Client: The target is a type II toxin-antitoxin system RelE/ParE family toxin.

Target sequence: MTYSIELTPGARRALTHDLPEAIAVACWNFISGDLAEHPYRVGSSLRDEHLGRYAARRGEFRIIYEIHDQVVVVRVVSIRHRRDVYRPR

Starting binder: MTKEIEKILKELKSLIKQMIALAEAAAKDAKNKDDSSDRDFYYDLKARFYRFFERKYEQFIELSKEEKE

Computed backbone of the complex, before any changes:
Amino acid sequence: MTYSIELTPGARRALTHDLPEAIAVACWNFISGDLAEHPYRVGSSLRDEHLGRYAARRGEFRIIYEIHDQVVVVRVVSIRHRRDVYRPR
Amino acid sequence: MTKEIEKILKELKSLIKQMIALAEAAAKDAKNKDDSSDRDFYYDLKARFYRFFERKYEQFIELSKEEKE
Repeated sequence: MTYSIELTPGARRALTHDLPEAIAVACWNFISGDLAEHPYRVGSSLRDEHLGRYAARRGEFRIIYEIHDQVVVVRVVSIRHRRDVYRPR
Repeated sequence: MTKEIEKILKELKSLIKQMIALAEAAAKDAKNKDDSSDRDFYYDLKARFYRFFERKYEQFIELSKEEKE
């Protein structure tokens, strides 16, 4: 089963602008591939204030997302580049 | 050819495949929705990947000059 992908405005901006281009390519390939196909397998559920959300890490990026089974949608909440976590560009 | 040239060729092929998939996603979304916001996202991302492709292609050209007399 392949989920449809939704992205928040911040996640869209990360892919189209904020992430380095090579990272954006790798990140989109992951989102549109493994994440959409196996959202429960590729990441881990978060705890506490992020209950109901998941995180996946691949190389130099980390994605926070939600899984909405009733509508078969994975909603990408945020995308962070490892280097950009501490120092904005 | 060198491994550097082979690596860049693989990257160029991957970018082409992704740009085609993004164009297809944009066209499919236009048929299914009145709201154009997702279509705009797919085209914006494709345009970004195309600019990245252009730079990689220029890099390929420069490496090819270094290997020829």

Consultant: All structures and binding changes discussed here are computed predictions, not experimental observations.

Client: The first trial makes the binder swaps Ala21Gln and Tyr42Phe. For binding, is that an improvement or a regression?

Consultant: Neither; it is predicted to perform on par. The new Gln21 hydrogen-bonds to target Trp28, and binder position 42 rests against that same tryptophan with or without its hydroxyl, suggesting that the ring is enough. The starting design remains the parent, the best so far, on which the next trial is built.

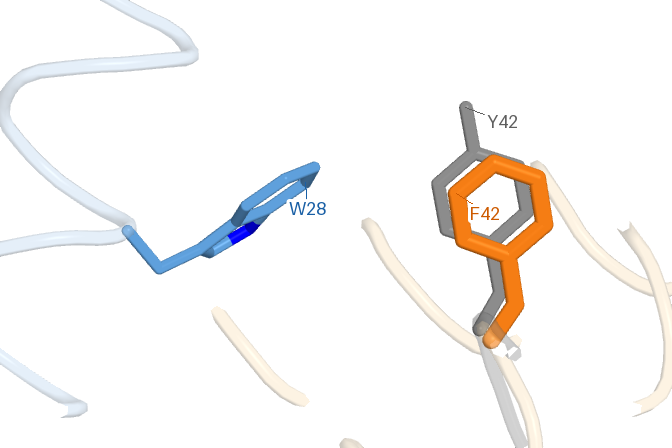
Tyr42Phe beside target Trp28, with the old side chain in gray, the new one in orange and the target in blue. Throughout, dashed lines are the polar contacts of just the one model drawn; the discussion ignores those that don't recur across predictions.

Client: Is binding better after Ala21Gln with Asp34Gly, or not?

Consultant: Not better; about unchanged in the prediction, so neither swap is kept. Neither position holds a steady target contact, so the earlier Gln21 hydrogen bond looks unreliable. Elsewhere, binder Met19 meets target Val25 and binder Ser37 gains a hydrogen bond to target Arg12, while binder Leu15, Leu22 and Phe49 lose touch with target Val25, Trp28 and Ala24, respectively.

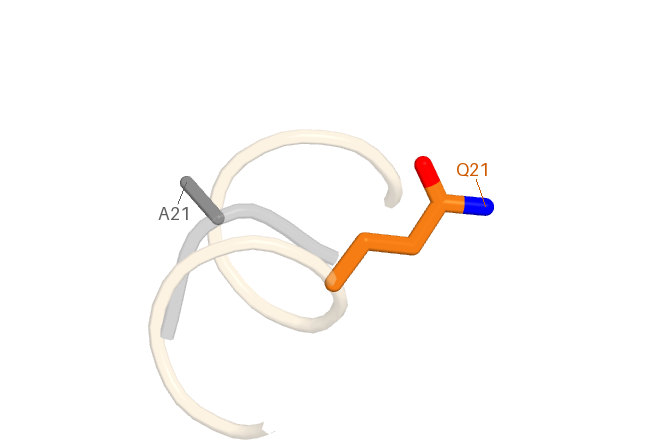
Ala21Gln, with no target residue near enough to draw.

Client: What would you expect Gln18Ile, Asp44Asn, Phe49Trp and Arg55Glu to do to binding strength, if anything?

Consultant: Probably weaken it greatly. No reliable bound arrangement emerges. In the parent, Phe49 lies against target Ala24, Val25 and Trp28, and Arg55 forms a salt bridge with target Glu21. Tryptophan may crowd that patch, and glutamate would face a like charge, though the four swaps cannot be judged separately.

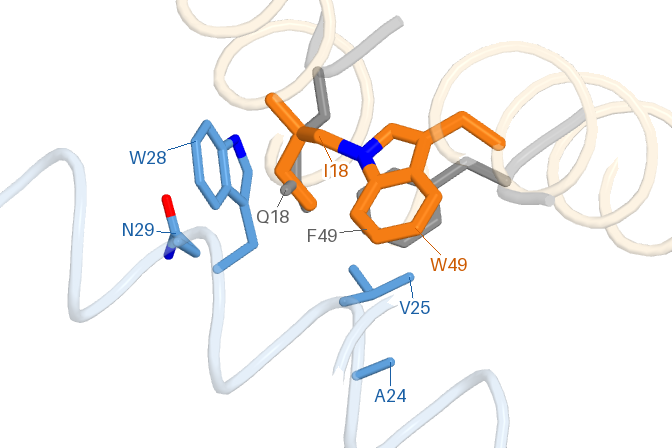
Phe49Trp and Gln18Ile with target Ala24, Val25, Trp28 and Asn29.

Client: Is Phe41Asn with Leu45Val an improvement or a regression over the parent?

Consultant: A large predicted regression. The parent's loop residue Phe41 covers target Leu7, Arg12, Leu15, Thr16 and Trp28, and its Leu45, on the second helix, shares much of that surface. Shrinking both plausibly removes too much hydrophobic packing, and the variant cannot be placed with confidence.

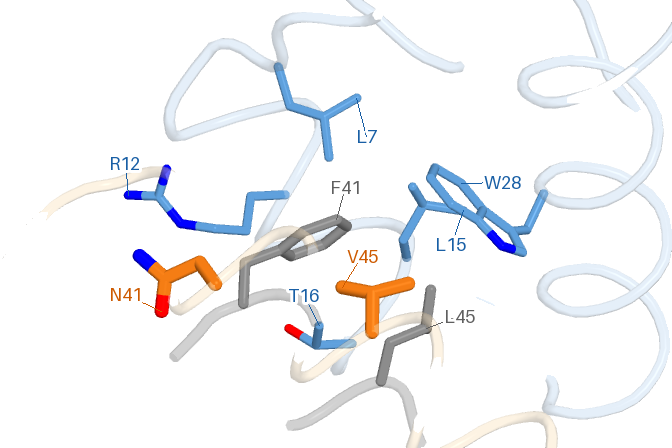
Phe41Asn and Leu45Val with target Leu7, Arg12, Leu15, Thr16 and Trp28.

Client: Is binding better after Leu15Pro, Leu45Arg and Arg55Tyr?

Consultant: No, it is predicted to be far worse, with no dependable complex. Binder Leu15 touches target Val25 from within the first helix, which proline could disrupt. Arginine at 45 would bring charge against target Leu15 and Trp28, and tyrosine at 55 gives up the salt bridge. Any of these could contribute.

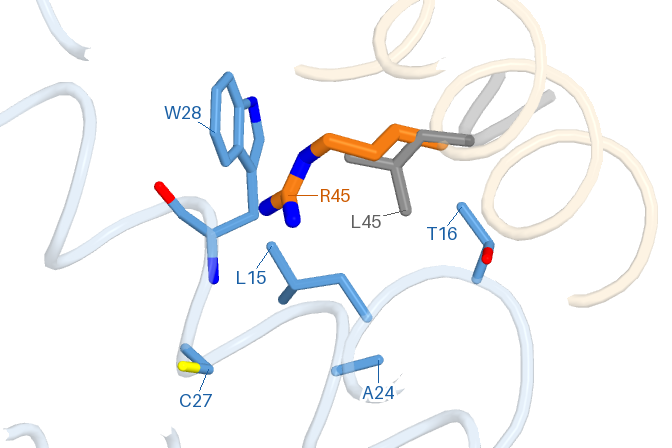
Leu45Arg laid onto the parent's pose, with target Leu15, Thr16, Ala24, Cys27 and Trp28.

Client: What should Gln18His, Phe41Leu, Arg48Met and Phe49Ala do to binding?

Consultant: Probably weaken it severely. The parent's Arg48 hydrogen-bonds to the backbone of target Leu15, His17 and Leu19, near the end of a helix, where exposed carbonyls suit arginine. A methionine side chain cannot donate those bonds. Two aromatic rings disappear too, so the lack of a credible complex may have several causes.

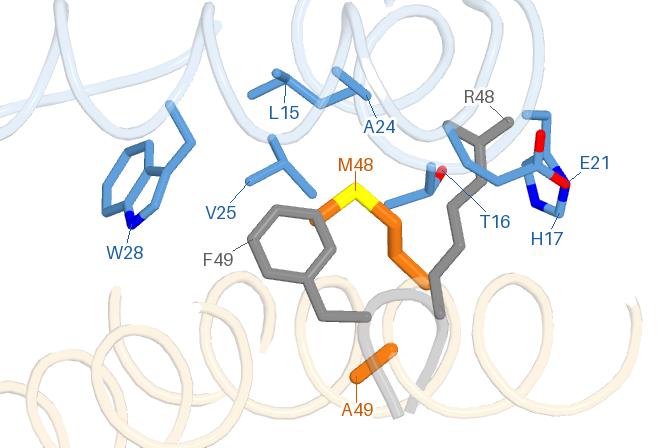
Arg48Met and Phe49Ala with target Leu15, Thr16, His17, Glu21, Ala24, Val25 and Trp28.

Client: Do Leu15Phe, Gln18Ile, Leu22Ala and Arg48Gln amount to an improvement or a regression?

Consultant: A steep regression in modelled binding, leaving the binder's placement uncertain. Binder Leu22 leans on target Trp28, which alanine may not reach. Glutamine at 48 can donate hydrogen bonds, but it is shorter than arginine and neutral, so it may not reproduce the hold on the target backbone.

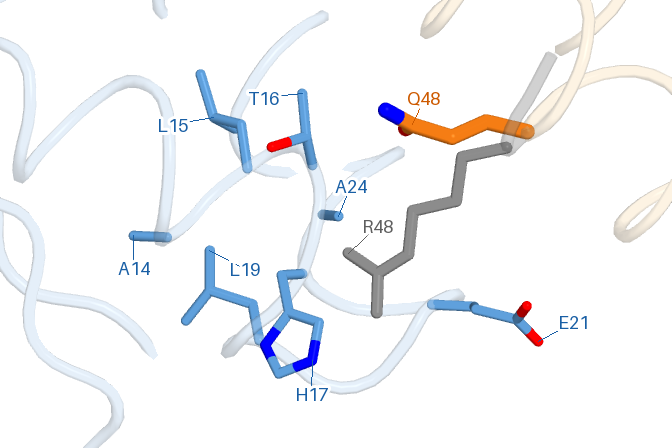
Arg48Gln laid onto the parent's pose, with target residues including Leu15, Thr16, His17 and Leu19.

Client: Is binding better after Asp38Phe, Phe41Leu and Arg55Phe, or not?

Consultant: It is computed to be much worse. Binder Asp38 and Arg55 pair with target Arg12 and Glu21, respectively, and phenylalanine can keep neither salt bridge. Leucine also offers less surface than the ring at 41. Together these losses may explain why no convincing complex appears.

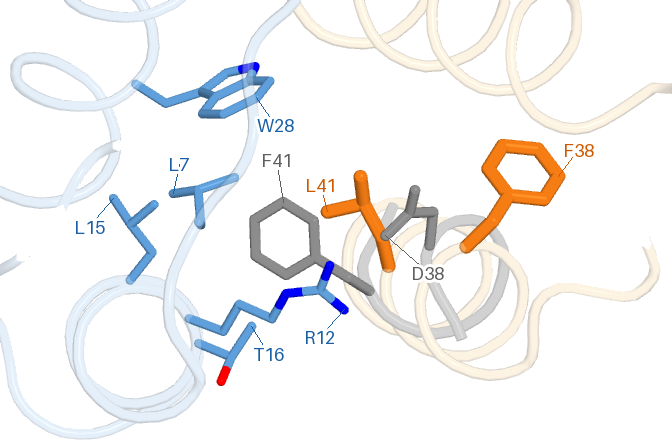
Phe41Leu and Asp38Phe laid onto the parent's pose, with target Leu7, Arg12, Leu15, Thr16 and Trp28.

Client: What would you expect from Leu45Ile and Phe52Trp?

Consultant: Probably far weaker binding, with no settled pose. Both swaps stay hydrophobic, which points to shape. Isoleucine branches nearer the backbone and may fit poorly against target Leu15, Thr16 and Trp28. Tryptophan may be too bulky where binder Phe52 meets target Glu21, Ala22 and Val25.

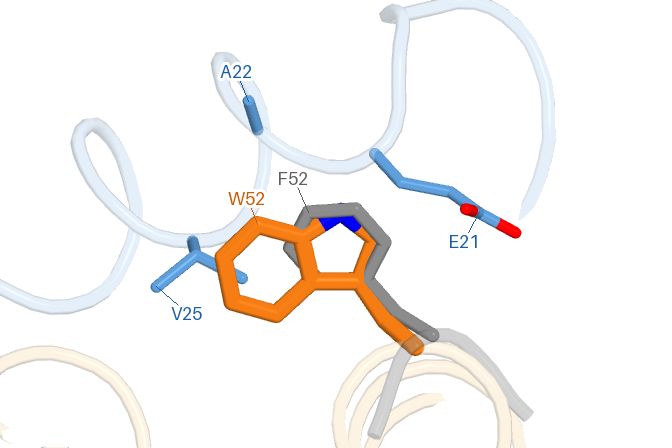
Phe52Trp with target Glu21, Ala22 and Val25.

Client: Is the variant with Leu22Ile, Phe49Tyr, Phe52Asn and Gln59Glu an improvement or a regression?

Consultant: A major predicted regression, without a trustworthy bound structure. Tyrosine at 49 might bury a hydroxyl against the target's nonpolar Ala24, Val25 and Trp28, while asparagine at 52 removes a neighbouring ring. Isoleucine at 22 reshapes another partner of target Trp28. Binder Gln59 has no steady contact to lose.

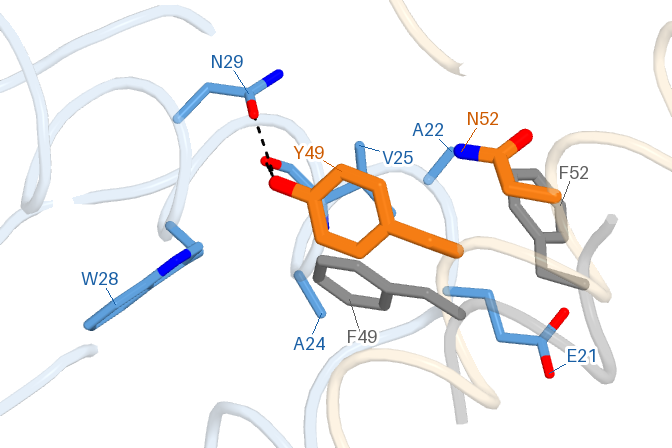
Phe49Tyr and Phe52Asn with target Glu21, Ala22, Ala24, Val25, Trp28 and Asn29.

Client: Is binding better after Gln18Ile, Phe41Gln, Tyr42Phe and Phe52Tyr?

Consultant: Better, yes, in the prediction, and all four swaps enter the new parent. Binder Gln41 trades the old ring's packing for hydrogen bonds to the backbone of target Ile5 and Leu7. An amide can both donate and accept, which suits an exposed strand. Binder Phe42 now reaches those same residues as well as target Trp28. Binder Ile18 settles against target Val25 and Asn29, which glutamine only grazes, and Tyr52 keeps its predecessor's contacts.

Elsewhere, binder Ala25 meets target Trp28, binder Arg48 moves a backbone hydrogen bond from target His17 to Thr16, and binder Asp38 loses its salt bridge to target Arg12. No single swap can take the credit: Tyr42Phe also appears in a neutral trial, and Gln18Ile in two poor ones.

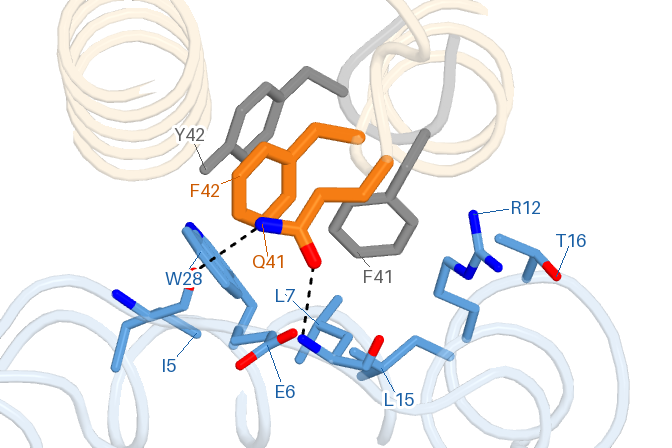
Phe41Gln and Tyr42Phe with target Ile5, Glu6, Leu7, Arg12, Leu15, Thr16 and Trp28.

Client: What would Asp29Ala, Leu45Met and Phe49Leu do to this parent's binding, if anything?

Consultant: Probably weaken it sharply. Binder Asp29 has no lasting contact, but Leu45 and Phe49 both press on target Trp28 and its neighbours. The variant has no clear pose, perhaps because flexible methionine and a smaller, nonaromatic leucine fill that space less well.

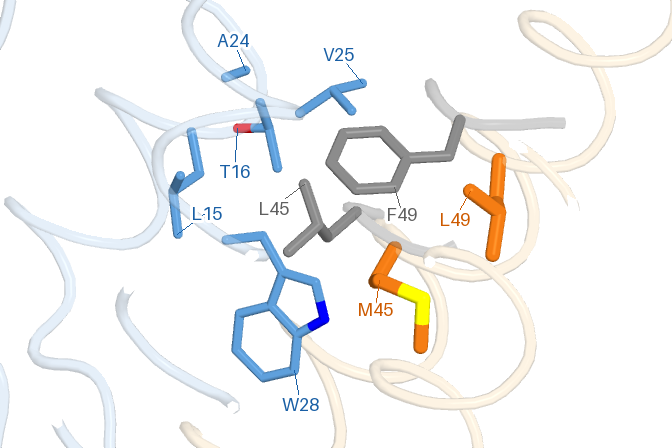
Leu45Met and Phe49Leu laid onto the parent's pose, with target Leu15, Thr16, Ala24, Val25 and Trp28.

Client: Are Leu15Trp, Leu22Trp, Gln41Lys and Arg55Asn an improvement or a regression?

Consultant: A large computed regression, and the complex is uncertain. The tryptophans may overfill the spaces where the binder's leucines meet target Val25 and Trp28. Lysine lacks the amide that binder Gln41 offers the target strand, and asparagine cannot form a salt bridge with target Glu21.

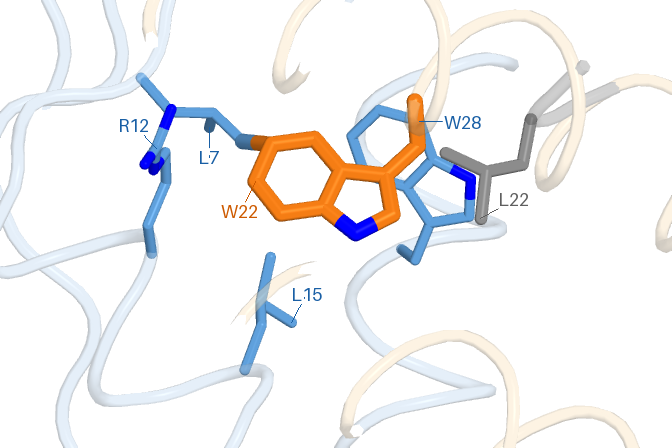
Leu22Trp with target Leu7, Arg12, Leu15 and Trp28.

Client: Is binding better after Leu22Phe, Asp29Phe and Leu45Lys, or not?

Consultant: No, it is expected to be far worse. Lysine at 45, like arginine earlier, puts a charge where leucine covers target Leu15, Thr16 and Trp28. Burying it is probably costly, but without a reliable pose, the two new rings on the binder's first helix remain suspects too.

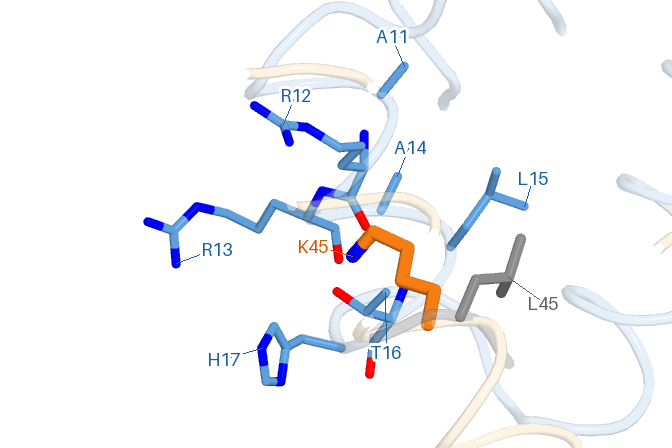
Leu45Lys laid onto the parent's pose, with target Ala11 through His17.

Client: How would you expect Leu22Phe and Asp44Gly to affect binding?

Consultant: Probably weaken it a great deal. In the parent, Leu22 contacts target Trp28 and Asp44 rests on target Thr16. Phenylalanine may crowd the tryptophan, while glycine removes a contacting side chain and could loosen the second helix. Either might account for the poorly defined complex.

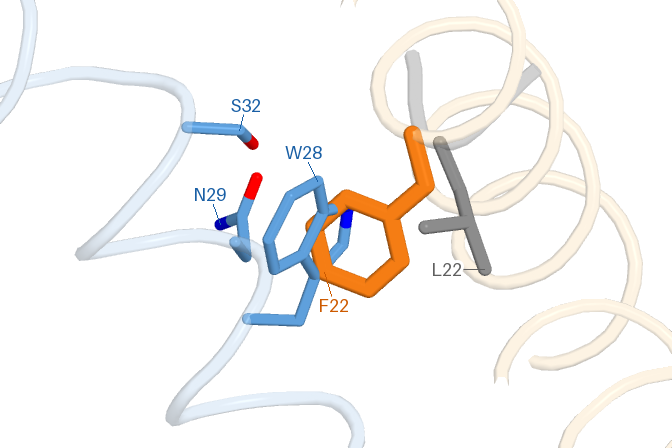
Leu22Phe laid onto the parent's pose, with target Trp28, Asn29 and Ser32.

Client: Do Ile18Val, Leu22Met, Ala25Met and Asp29Val give an improvement or a regression?

Consultant: A severe predicted regression, with no secure placement. Valine shortens the side chain that reaches target Val25 and Asn29, while the methionines replace binder Leu22 and Ala25, both against target Trp28. This face of the first helix may need closely matched sizes.

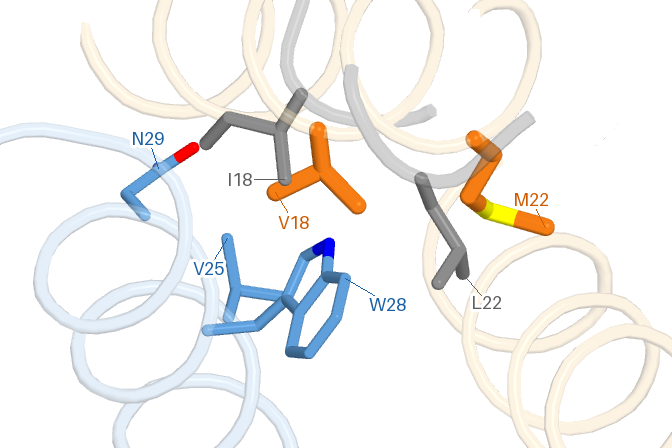
Ile18Val and Leu22Met with target Val25, Trp28 and Asn29.

Client: Is binding better after Arg39Tyr and Lys68Ala?

Consultant: Better, yes, as modelled, and both swaps join the parent. In the binder's loop, Arg39 has no steady partner, whereas Tyr39 hydrogen-bonds to target Arg12. Removing a positive charge near that arginine may also help. Binder position 68 makes no lasting contact either way, so the tyrosine is the likelier contributor, though it is not tested alone.

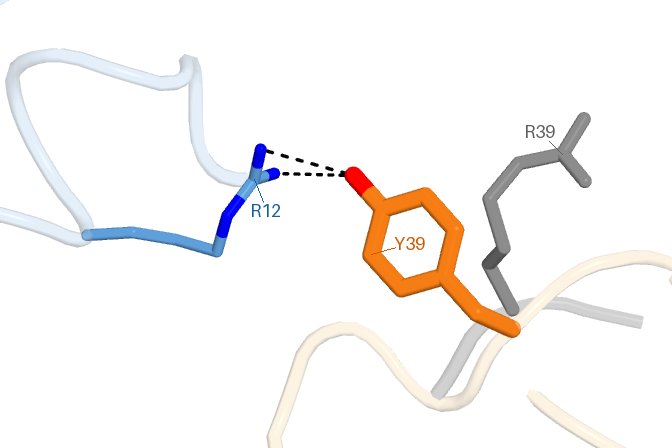
Arg39Tyr with target Arg12.

Client: What should Ala21Phe, Asp44Thr and Tyr52Trp do to binding strength?

Consultant: Probably reduce it greatly; no dependable pose emerges. Binder Ala21 only brushes target Trp28 and Ser32, yet a ring may not fit there. Threonine at 44 alters the contact with target Thr16. Tryptophan at 52 features in a second poor variant, hinting that it is too large for the site that phenylalanine and tyrosine both occupy.

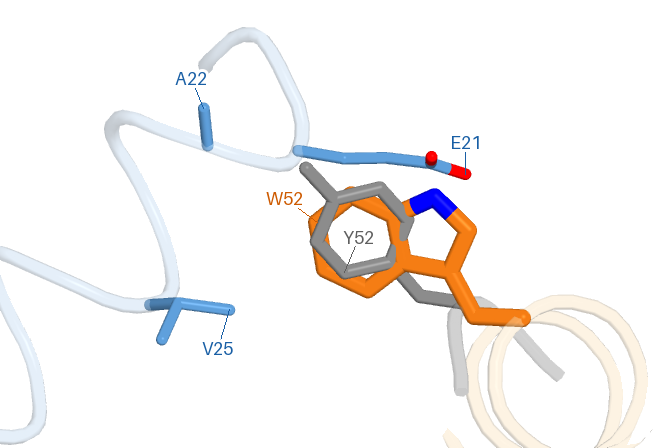
Tyr52Trp with target Glu21, Ala22 and Val25.

Client: Is the variant with Thr2Ser, Glu66Arg and Glu69Gln an improvement or a regression?

Consultant: A predicted improvement, and all three swaps are kept. They lie near the binder's ends, with no steady target contact before or after. Binder Ile18 now also touches target Trp28, but the contacts do not explain how these swaps help.

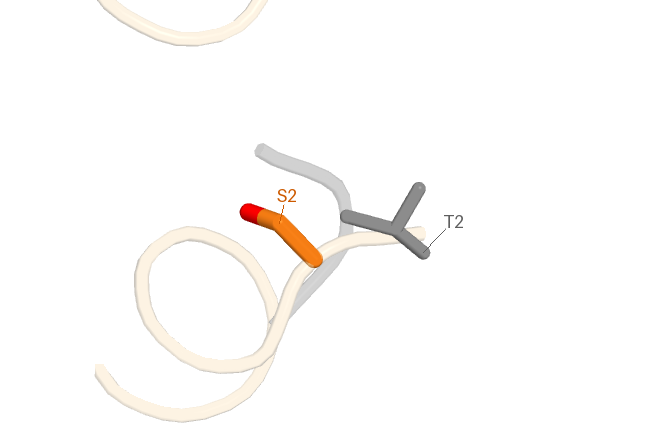
Thr2Ser, with no target residue near enough to draw.

Client: Which design is best overall?

Consultant: That last variant, which has a confidently modelled interface and is predicted to bind far better than the start. It carries Thr2Ser, Gln18Ile, Arg39Tyr, Phe41Gln, Tyr42Phe, Phe52Tyr, Glu66Arg, Lys68Ala and Glu69Gln.

Final binder: MSKEIEKILKELKSLIKIMIALAEAAAKDAKNKDDSSDYDQFYDLKARFYRYFERKYEQFIELSKREAQ

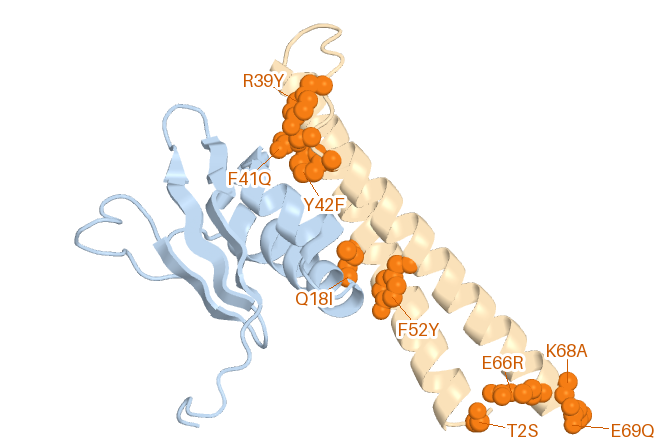
The final complex, with the target in pale blue, the binder in pale orange and side chains that differ from the start as orange spheres.

Client: What does this target want from a binder?

Consultant: The predictions favor closely fitted hydrophobic side chains around target Val25 and Trp28. The binder supplies Leu15, Ile18, Leu22 and a small Ala25 from its first helix, and Phe42, Leu45, Phe49 and a tyrosine or phenylalanine at 52 from its second.

Around that core, they favor polar groups matched to their partners. Binder Gln41 bonds to the target strand at Ile5 and Leu7, and binder Arg48 to the backbone of target Leu15, Thr16 and Leu19. Binder Tyr39, Asp44 and Arg55 meet target Arg12, Thr16 and Glu21, respectively. In the final model, binder Lys28 also hydrogen-bonds to the backbone of target Thr2, and binder Asn32 to target Ser4.

They disfavor variants that put charge at binder position 45, reshape 22, 45 or 49, place tryptophan at 52 or proline in the first helix, or give up Arg48 or Arg55. Each warning is inferred from combined swaps, but together they favor keeping the core's shape and adding hydrogen bonds at its rim.